# Minibinder changes against an archaeal exosome protein

The surface covered by the binder combines short helices and neighbouring loops, with charged, polar and hydrophobic side chains lying close together. It belongs to an exosome protein from Candidatus Bathyarchaeota archaeon, shown here as what may be a single domain. All structures and binding effects below were computed, and however plausible, none was measured.

Target sequence: MEGRKRGKVLSNLYFEACTMDSTDLIRLLQIRIVAYAHATEDETNVLEAVKNLVPTSLQGGVQPKTRRLEGHFGNPITVLEFEFSGEDQGNQILENIAKRLGKGEKRALAMAFHRHVGSDGSLYLRFDKQEAFLGRLKLETSDPIHVRIKFALEAKPGQDVVDSLRKTCERVGLLG

Starting binder, 74 residues: EEEEEFEFESISPEEAKKLSLREKMLYIILNQVQNVIRMLKKGKISPEYLRLQIRKIRKRAQRYGKELLEEEQQ

Folding the sequences together gives this model.
């Protein structure tokens, strides 16, 4: 492996082609999904919106934990919380999200990727509830479906967490 | 006996899949309006919450209308 130290673009491409293995990907441990059904929303529609983030094979086991809250204006809010543990289920959900996320949304996510990585090393995604009900994934900050993806960060001490997550997300097709 | 003329029934996910994009968009808007009406009938809505909900519904309807016009221009 020989290359110029400055302008190492060619050597980096060659290096990556020669060293592809599973140790460059961070293992997915858990996905947690939280959505709010406001008094003006049908809880069944919000539940269906969340189910559309999940591949059909997993939808039969989608059972939320529910809680009642009161909003700022005294309005009732139902909180729907879902948890998926394990690498297999998590990867299937992440792949389903990547399949449904449009190219423009993937580009937007890639351009601001570091803002989606929390201090805990988790990936945070937020999707429009109504678009999800339609079967389409659109990034949204106002009253979204909240998705937290937790990874096994202890696998490689000293690892650049943001860069490792970016590579993982690129490989699954989540970034454009 | 309850007044039922404004009841807009939720549809199943399978029924929703059969709807056109325009029909799904209309369903979403009408469902939101019906839920606001339901809250008004129960007397559990503040004027500020109502105004915010109407604004949200209006913005979504405008976005959907713009999307449908763009599709017709193809």
């Amino acid at each position: 492996m020989e290359g110029r130290k400055r302008g190492k673009v060619l050597s980096n491409l060659y290096f990556e082609a020669c060293t592809m293995d599973s140790t460059d990907l961070i293992r997915l441990l858990q996905i947690r999904i939280v959505a709010y059904a406001h008094a003006t929303e049908d809880e069944t529609n919000v539940l269906e919106a969340v189910k559309n983030l999940v591949p059909t094979s997993l939808q039969g086991g989608v059972q939320p934990k529910t809680r009642r809250l009161e909003g700022h204006f005294g309005n009732p809010i139902t909180v729907l919380e879902f948890e998926f543990s394990g690498e297999d289920q998590g990867n299937q959900i992440l792949e389903n999200i990547a399949k449904r996320l449009g190219k423009g949304e993937k580009r937007a996510l890639a351009m601001a990727f570091h803002r989606h990585v929390g201090s805990d090393g988790s990936l945070y995604l937020r999707f429009d509830k109504q678009e999800a009900f339609l079967g389409r994934l659109k990034l949204e900050t106002s009253d979204p479906i909240h998705v937290r993806i937790k990874f096994a960060l202890e696998a490689k001490p000293g690892q650049d967490v943001v860069d490792s997550l970016r590579k993982t997300c690129e490989r699954v097709g989540l970034l454009g | 006996e309850e007044e039922e003329e404004f009841e807009f029934e939720s549809i199943s996910p399978e029924e929703a899949k059969k709807l056109s994009l325009r029909e799904k968009m209309l369903y979403i808007i009408l469902n939101q309006v019906q839920n606001v009406i339901r809250m008004l009938k129960k007397g559990k809505i503040s004027p500020e919450y109502l105004r915010l909900q109407i604004r949200k519904i209006r913005k979504r309807a405008q976005r959907y209308g713009k999307e449908l016009l763009e599709e017709e221009q193809q």

Each mutant was built on and compared with the best design so far, called the baseline. The first baseline had no reliably modelled position on the target.

## 1. Asn35 to Asp, Glu48 to Arg, Glu67 to Leu

These changes altered charges on the binder's second helix (Asn35) and third helix (Glu48, Glu67), where no contacts could yet be assigned. Predicted binding was reduced. The mutant also lacked a dependable placement, leaving the cause unknown.

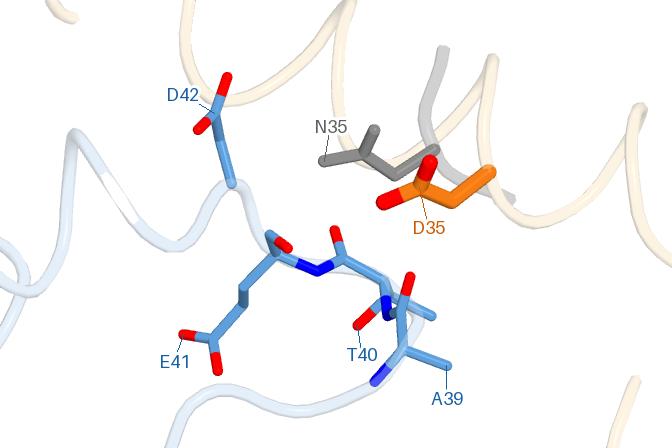
Asn35 to Asp with target Ala39, Thr40, Glu41 and Asp42; close-ups show the old side chain in gray, the new in orange and target residues in blue. The close-ups each come from a single predicted structure, whose polar contacts are dashed; only those that persist from model to model count as bonds in the text.

## 2. Lys24 to Thr, Gln53 to Asn, Glu67 to Leu

Binder Lys24, in the second helix, and Gln53, in the third, were shortened, while Glu67 lost its charge. None had known partners. The combination was expected to reduce affinity. Its placement stayed uncertain, so no contact explained the decline.

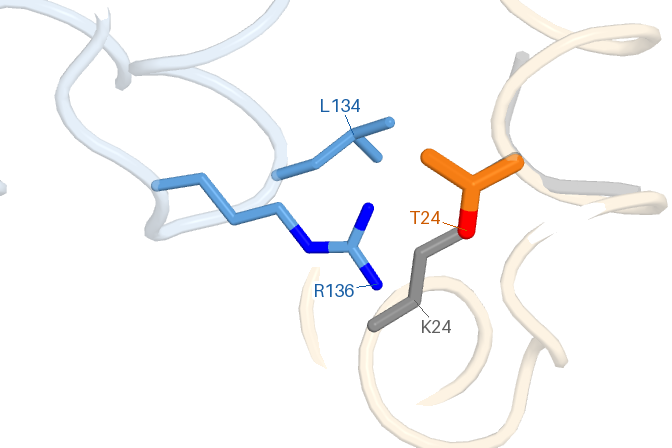
Lys24 to Thr with target Leu134 and Arg136, the old binder overlaid on the new pose.

## 3. Ile28 to Val

This change removed one carbon from a second-helix binder residue with no established contacts. Predicted binding improved, and the mutant became the baseline. The binder now had a defined position, with Val28 against target Gln130 and Phe133. The smaller hydrophobic side chain may have let the two helical surfaces sit closer.

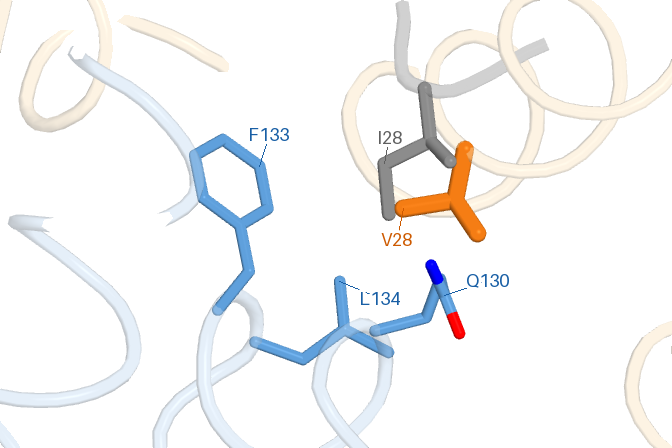
Ile28 to Val with target Gln130, Phe133 and Leu134.

## 4. Ile11 to Pro, Asn35 to Tyr, Glu67 to Lys

Binder Ile11, in a loop, had no steady partner. Asn35 rested against target Thr40 and Glu41, and Glu67 formed a salt bridge with target Arg136. Predicted binding fell sharply, and the binder could no longer be placed reliably. Lysine might repel Arg136 and tyrosine might crowd the target loop, but the effects could not be separated.

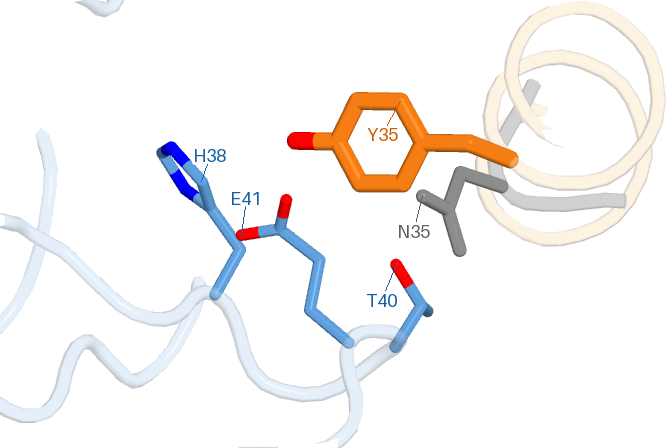
Asn35 to Tyr with target His38, Thr40 and Glu41.

## 5. Ser12 to Tyr

Binder Ser12, in the same loop as Ile11, made no lasting target contact. Tyrosine there was expected to reduce affinity. It found no partner either, while binder Tyr27 lost its packing with target Asn45 and binder Arg60 lost its hydrogen bond to Gln130. The bulky ring may have shifted the binder indirectly.

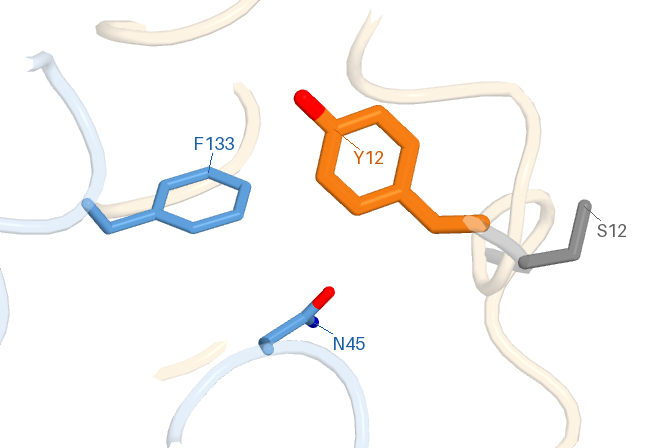
Ser12 to Tyr with target Asn45 and Phe133, the old binder superposed on the new pose.

## 6. Lys24 to Val

Binder Lys24 lay against target Leu134. With valine, predicted binding was greatly reduced and the docking became uncertain. Lysine can cover a hydrophobic group with its long carbon chain while keeping its charged tip in water, which a short, branched residue probably could not imitate.

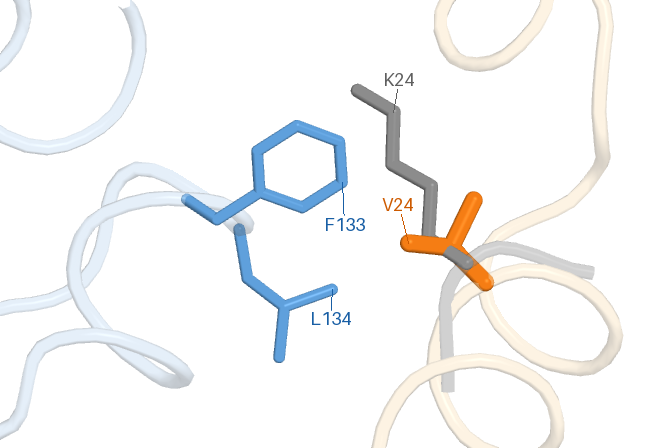
Lys24 to Val with target Phe133 and Leu134.

## 7. Ala16 to Phe, Arg60 to Val, Arg63 to Gln

Ala16, in the binder's first helix, touched target Phe133. In its third helix, Arg60 formed salt bridges with target Asp128 and Glu131 and both hydrogen-bonded to and lay against Gln130. Arg63 paired with Glu131 and touched target Lys138.

A large loss of affinity was predicted, with no trustworthy arrangement of the complex. Removing positive charges beside acidic residues could account for it, as could crowding Phe133 with another ring.

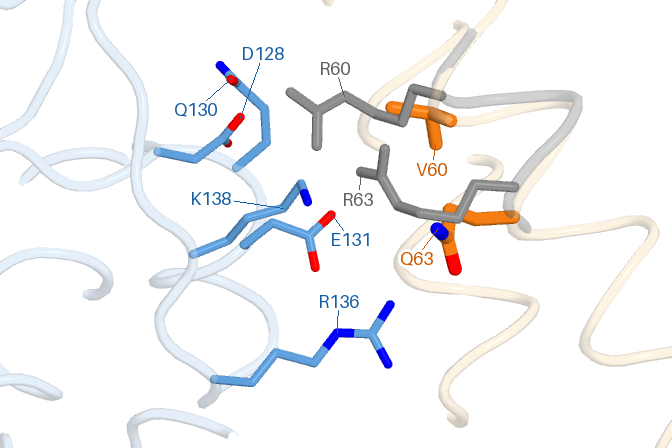
Arg60 to Val and Arg63 to Gln with target Asp128, Gln130, Glu131, Arg136 and Lys138, the mutant overlaid on the earlier pose.

## 8. Glu67 to Asp

This change shortened the binder's salt-bridge partner for target Arg136 while preserving its charge. Predicted binding was reduced. Asp67 still made the bridge, so the contacts did not explain the loss, though shorter reach may have worsened the geometry.

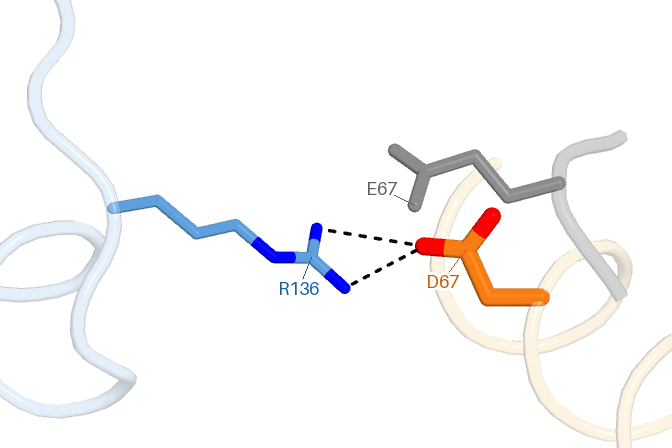
Glu67 to Asp with target Arg136.

## 9. Lys24 to Phe

An aromatic ring replaced the binder lysine that covered target Leu134. The mutant was expected to reduce affinity severely, and it had no settled position. With both valine and phenylalanine faring badly, hydrophobicity alone seemed insufficient. Lysine's flexibility, charge or both probably mattered.

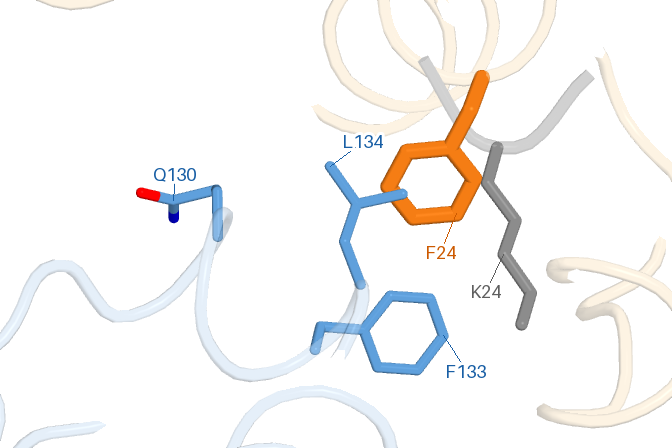
Lys24 to Phe with target Gln130, Phe133 and Leu134.

## 10. Ile11 to Gly, Lys24 to Leu, Lys56 to Thr

In the baseline, binder Ile11 had no regular partner, Lys24 met target Leu134, and third-helix Lys56 hydrogen-bonded to target Ser142. Predicted binding dropped steeply, and the placement again became unreliable. This fitted the earlier sensitivity of position 24, although a floppier loop or the removal of Lys56 could have contributed.

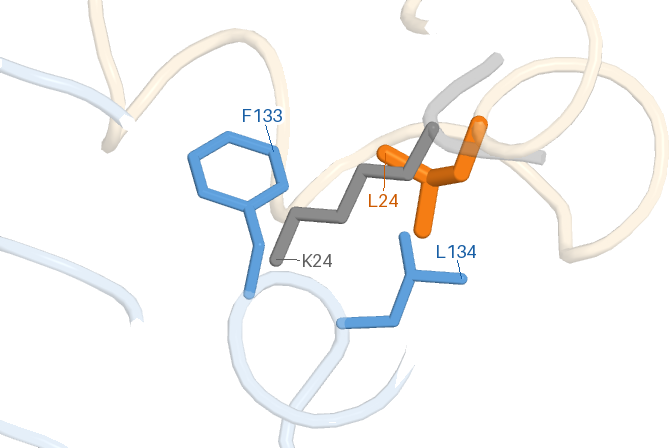
Lys24 to Leu with target Phe133 and Leu134.

## 11. Ser12 to Ala

This change removed the hydroxyl from a binder loop residue that did not engage the target. Predicted binding was essentially unchanged, and the baseline was kept. Ala12 also stayed clear of the target, while binder Val28 gained contact with Leu134. A small residue here was apparently easier to accommodate than tyrosine.

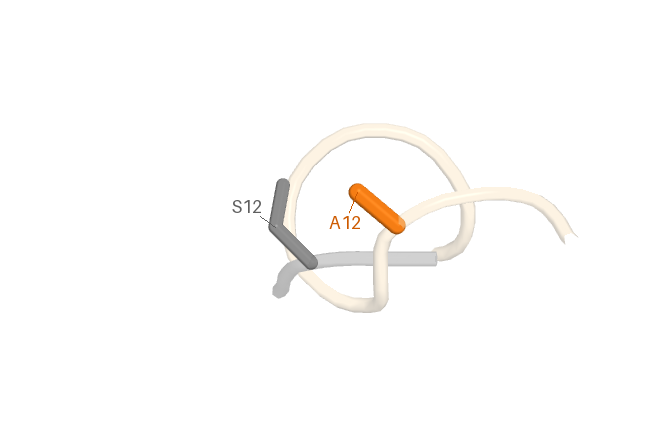
Ser12 to Ala, the old binder overlaid on the new pose, with no target residue near enough to draw.

## 12. Ile11 to Leu

Binder Ile11, without a consistent target contact, was exchanged for its isomer. Affinity was expected to stay about level, so the change was not adopted. Leu11 only grazed target Thr44 and Asn45, probably too lightly to matter.

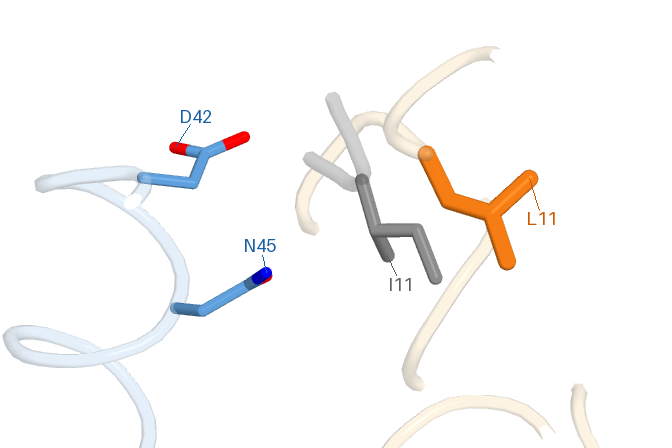
Ile11 to Leu with target Asp42 and Asn45.

## 13. Glu67 to Gln

Glutamine kept the length of the binder glutamate paired with target Arg136 but removed its charge. Predicted binding was much reduced, and no reliable docking remained. Since aspartate had cost less, negative charge appeared more important here than exact length.

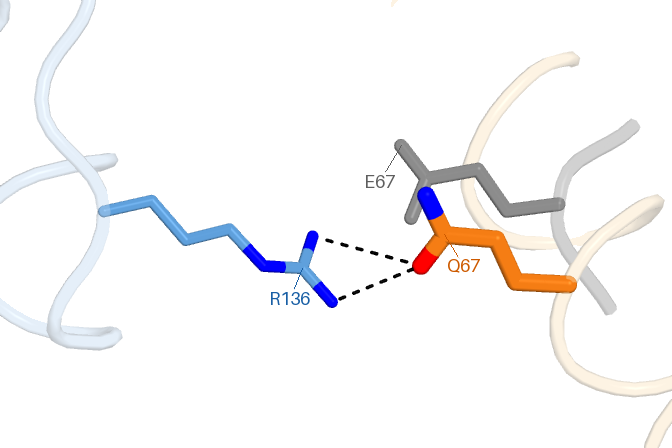
Glu67 to Gln with target Arg136.

## 14. Tyr64 to Trp

Tyr64, in the binder's third helix, hydrogen-bonded to target Glu131 and pressed against Glu131 and Leu134. Tryptophan was expected to enhance affinity greatly, and this mutant became the baseline.

Trp64 retained those interactions and also reached target Gln130. Its broader ring probably covered the helix more fully while still supplying a hydrogen-bond donor. Elsewhere, binder Met25 met Leu134, and Asn31 and Asn35 gained hydrogen bonds to target Asp42. Binder Gln32 lost its packing with Gln130, and the hydrogen bonds from Lys56 to Ser142 and Arg60 to Gln130 disappeared. The benefit may therefore have included a resettling of the whole interface.

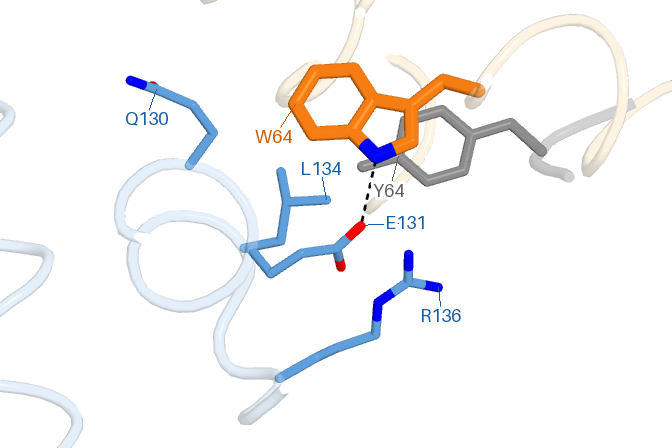
Tyr64 to Trp with target Gln130, Glu131, Leu134 and Arg136.

## 15. Ile11 to Lys, Gln53 to Glu, Arg63 to Glu

Binder Ile11 still had no steady partner. Gln53 touched and hydrogen-bonded to target Thr40, and Arg63 now formed a salt bridge with target Asp128. Together the changes improved predicted binding, and all three were carried forward.

Glu53 preserved the Thr40 contacts, while neither Lys11 nor Glu63 held a lasting one. Binder Gln32 gained a hydrogen bond to target Gln130, and Met39 came against Thr40. A carboxylate may accept threonine's hydrogen bond more strongly than an amide, but no single change could be credited. The Arg63 bridge was evidently dispensable in this combination.

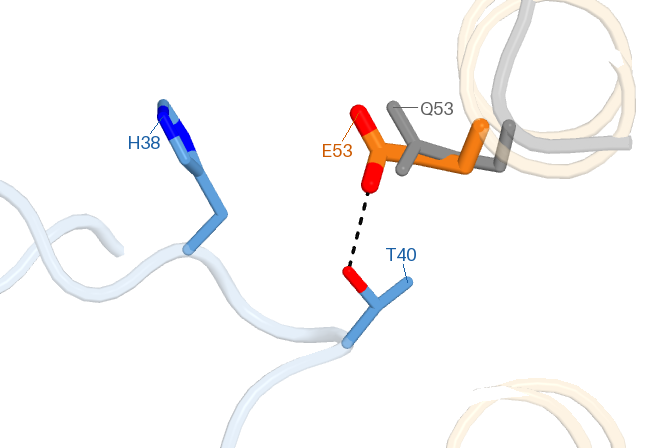
Gln53 to Glu with target His38 and Thr40.

## 16. Glu67 to Phe

Binder Glu67 paired with target Arg136 but also sat near the like charge of target Glu131. Phenylalanine was expected to reduce affinity, and the baseline stood. Phe67 lay against Arg136, while binder Glu63 gained a salt bridge to target Lys138 and itself approached Glu131. Ring packing apparently did not make up for the lost charge pair.

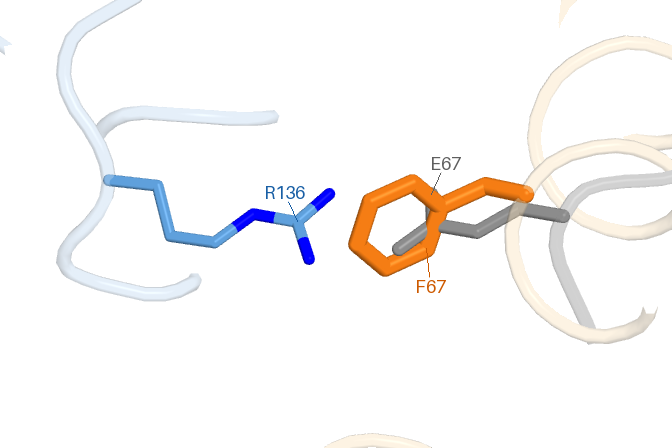
Glu67 to Phe with target Arg136.

## What the predictions favor on this target

The best design was mutant 15, combining Ile11 to Lys, Ile28 to Val, Gln53 to Glu, Arg63 to Glu and Tyr64 to Trp. Its predicted binding was far better than the start's, with a confidently modelled interface.

Final binder: EEEEEFEFESKSPEEAKKLSLREKMLYVILNQVQNVIRMLKKGKISPEYLRLEIRKIRKRAQEWGKELLEEEQQ

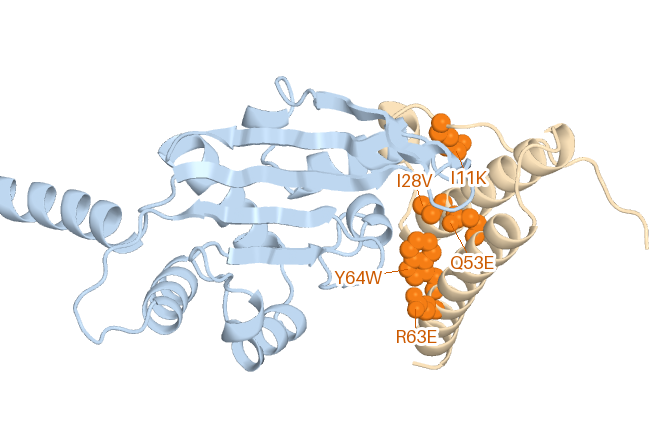
The whole final complex, with the target pale blue, the binder pale orange and side chains differing from the start as orange spheres.

The predictions favored close coverage of the target helix bearing Gln130, Glu131, Phe133 and Leu134. On the binder, that meant compact valine at 28, a broad, hydrogen-bonding tryptophan at 64 and flexible lysine at 24, with Leu21, Met25 and Tyr27 adding packing. Beside this patch, glutamate at 67 best suited target Arg136, and Arg60 paired with target Asp128, though it was never changed alone.

Target Thr40, Asp42 and Asn45 took hydrogen bonds from polar binder residues, including Ser10, Tyr27, Asn31, Asn35 and Glu53. Binder Glu48, Tyr49 and Leu52 covered target Phe73. These roles rested on modelled contacts, without isolated changes to test them.

The predictions argued against hydrophobic replacements for binder Lys24, shortening or neutralizing Glu67, and a bulky ring at position 12, even where the binder did not touch the target.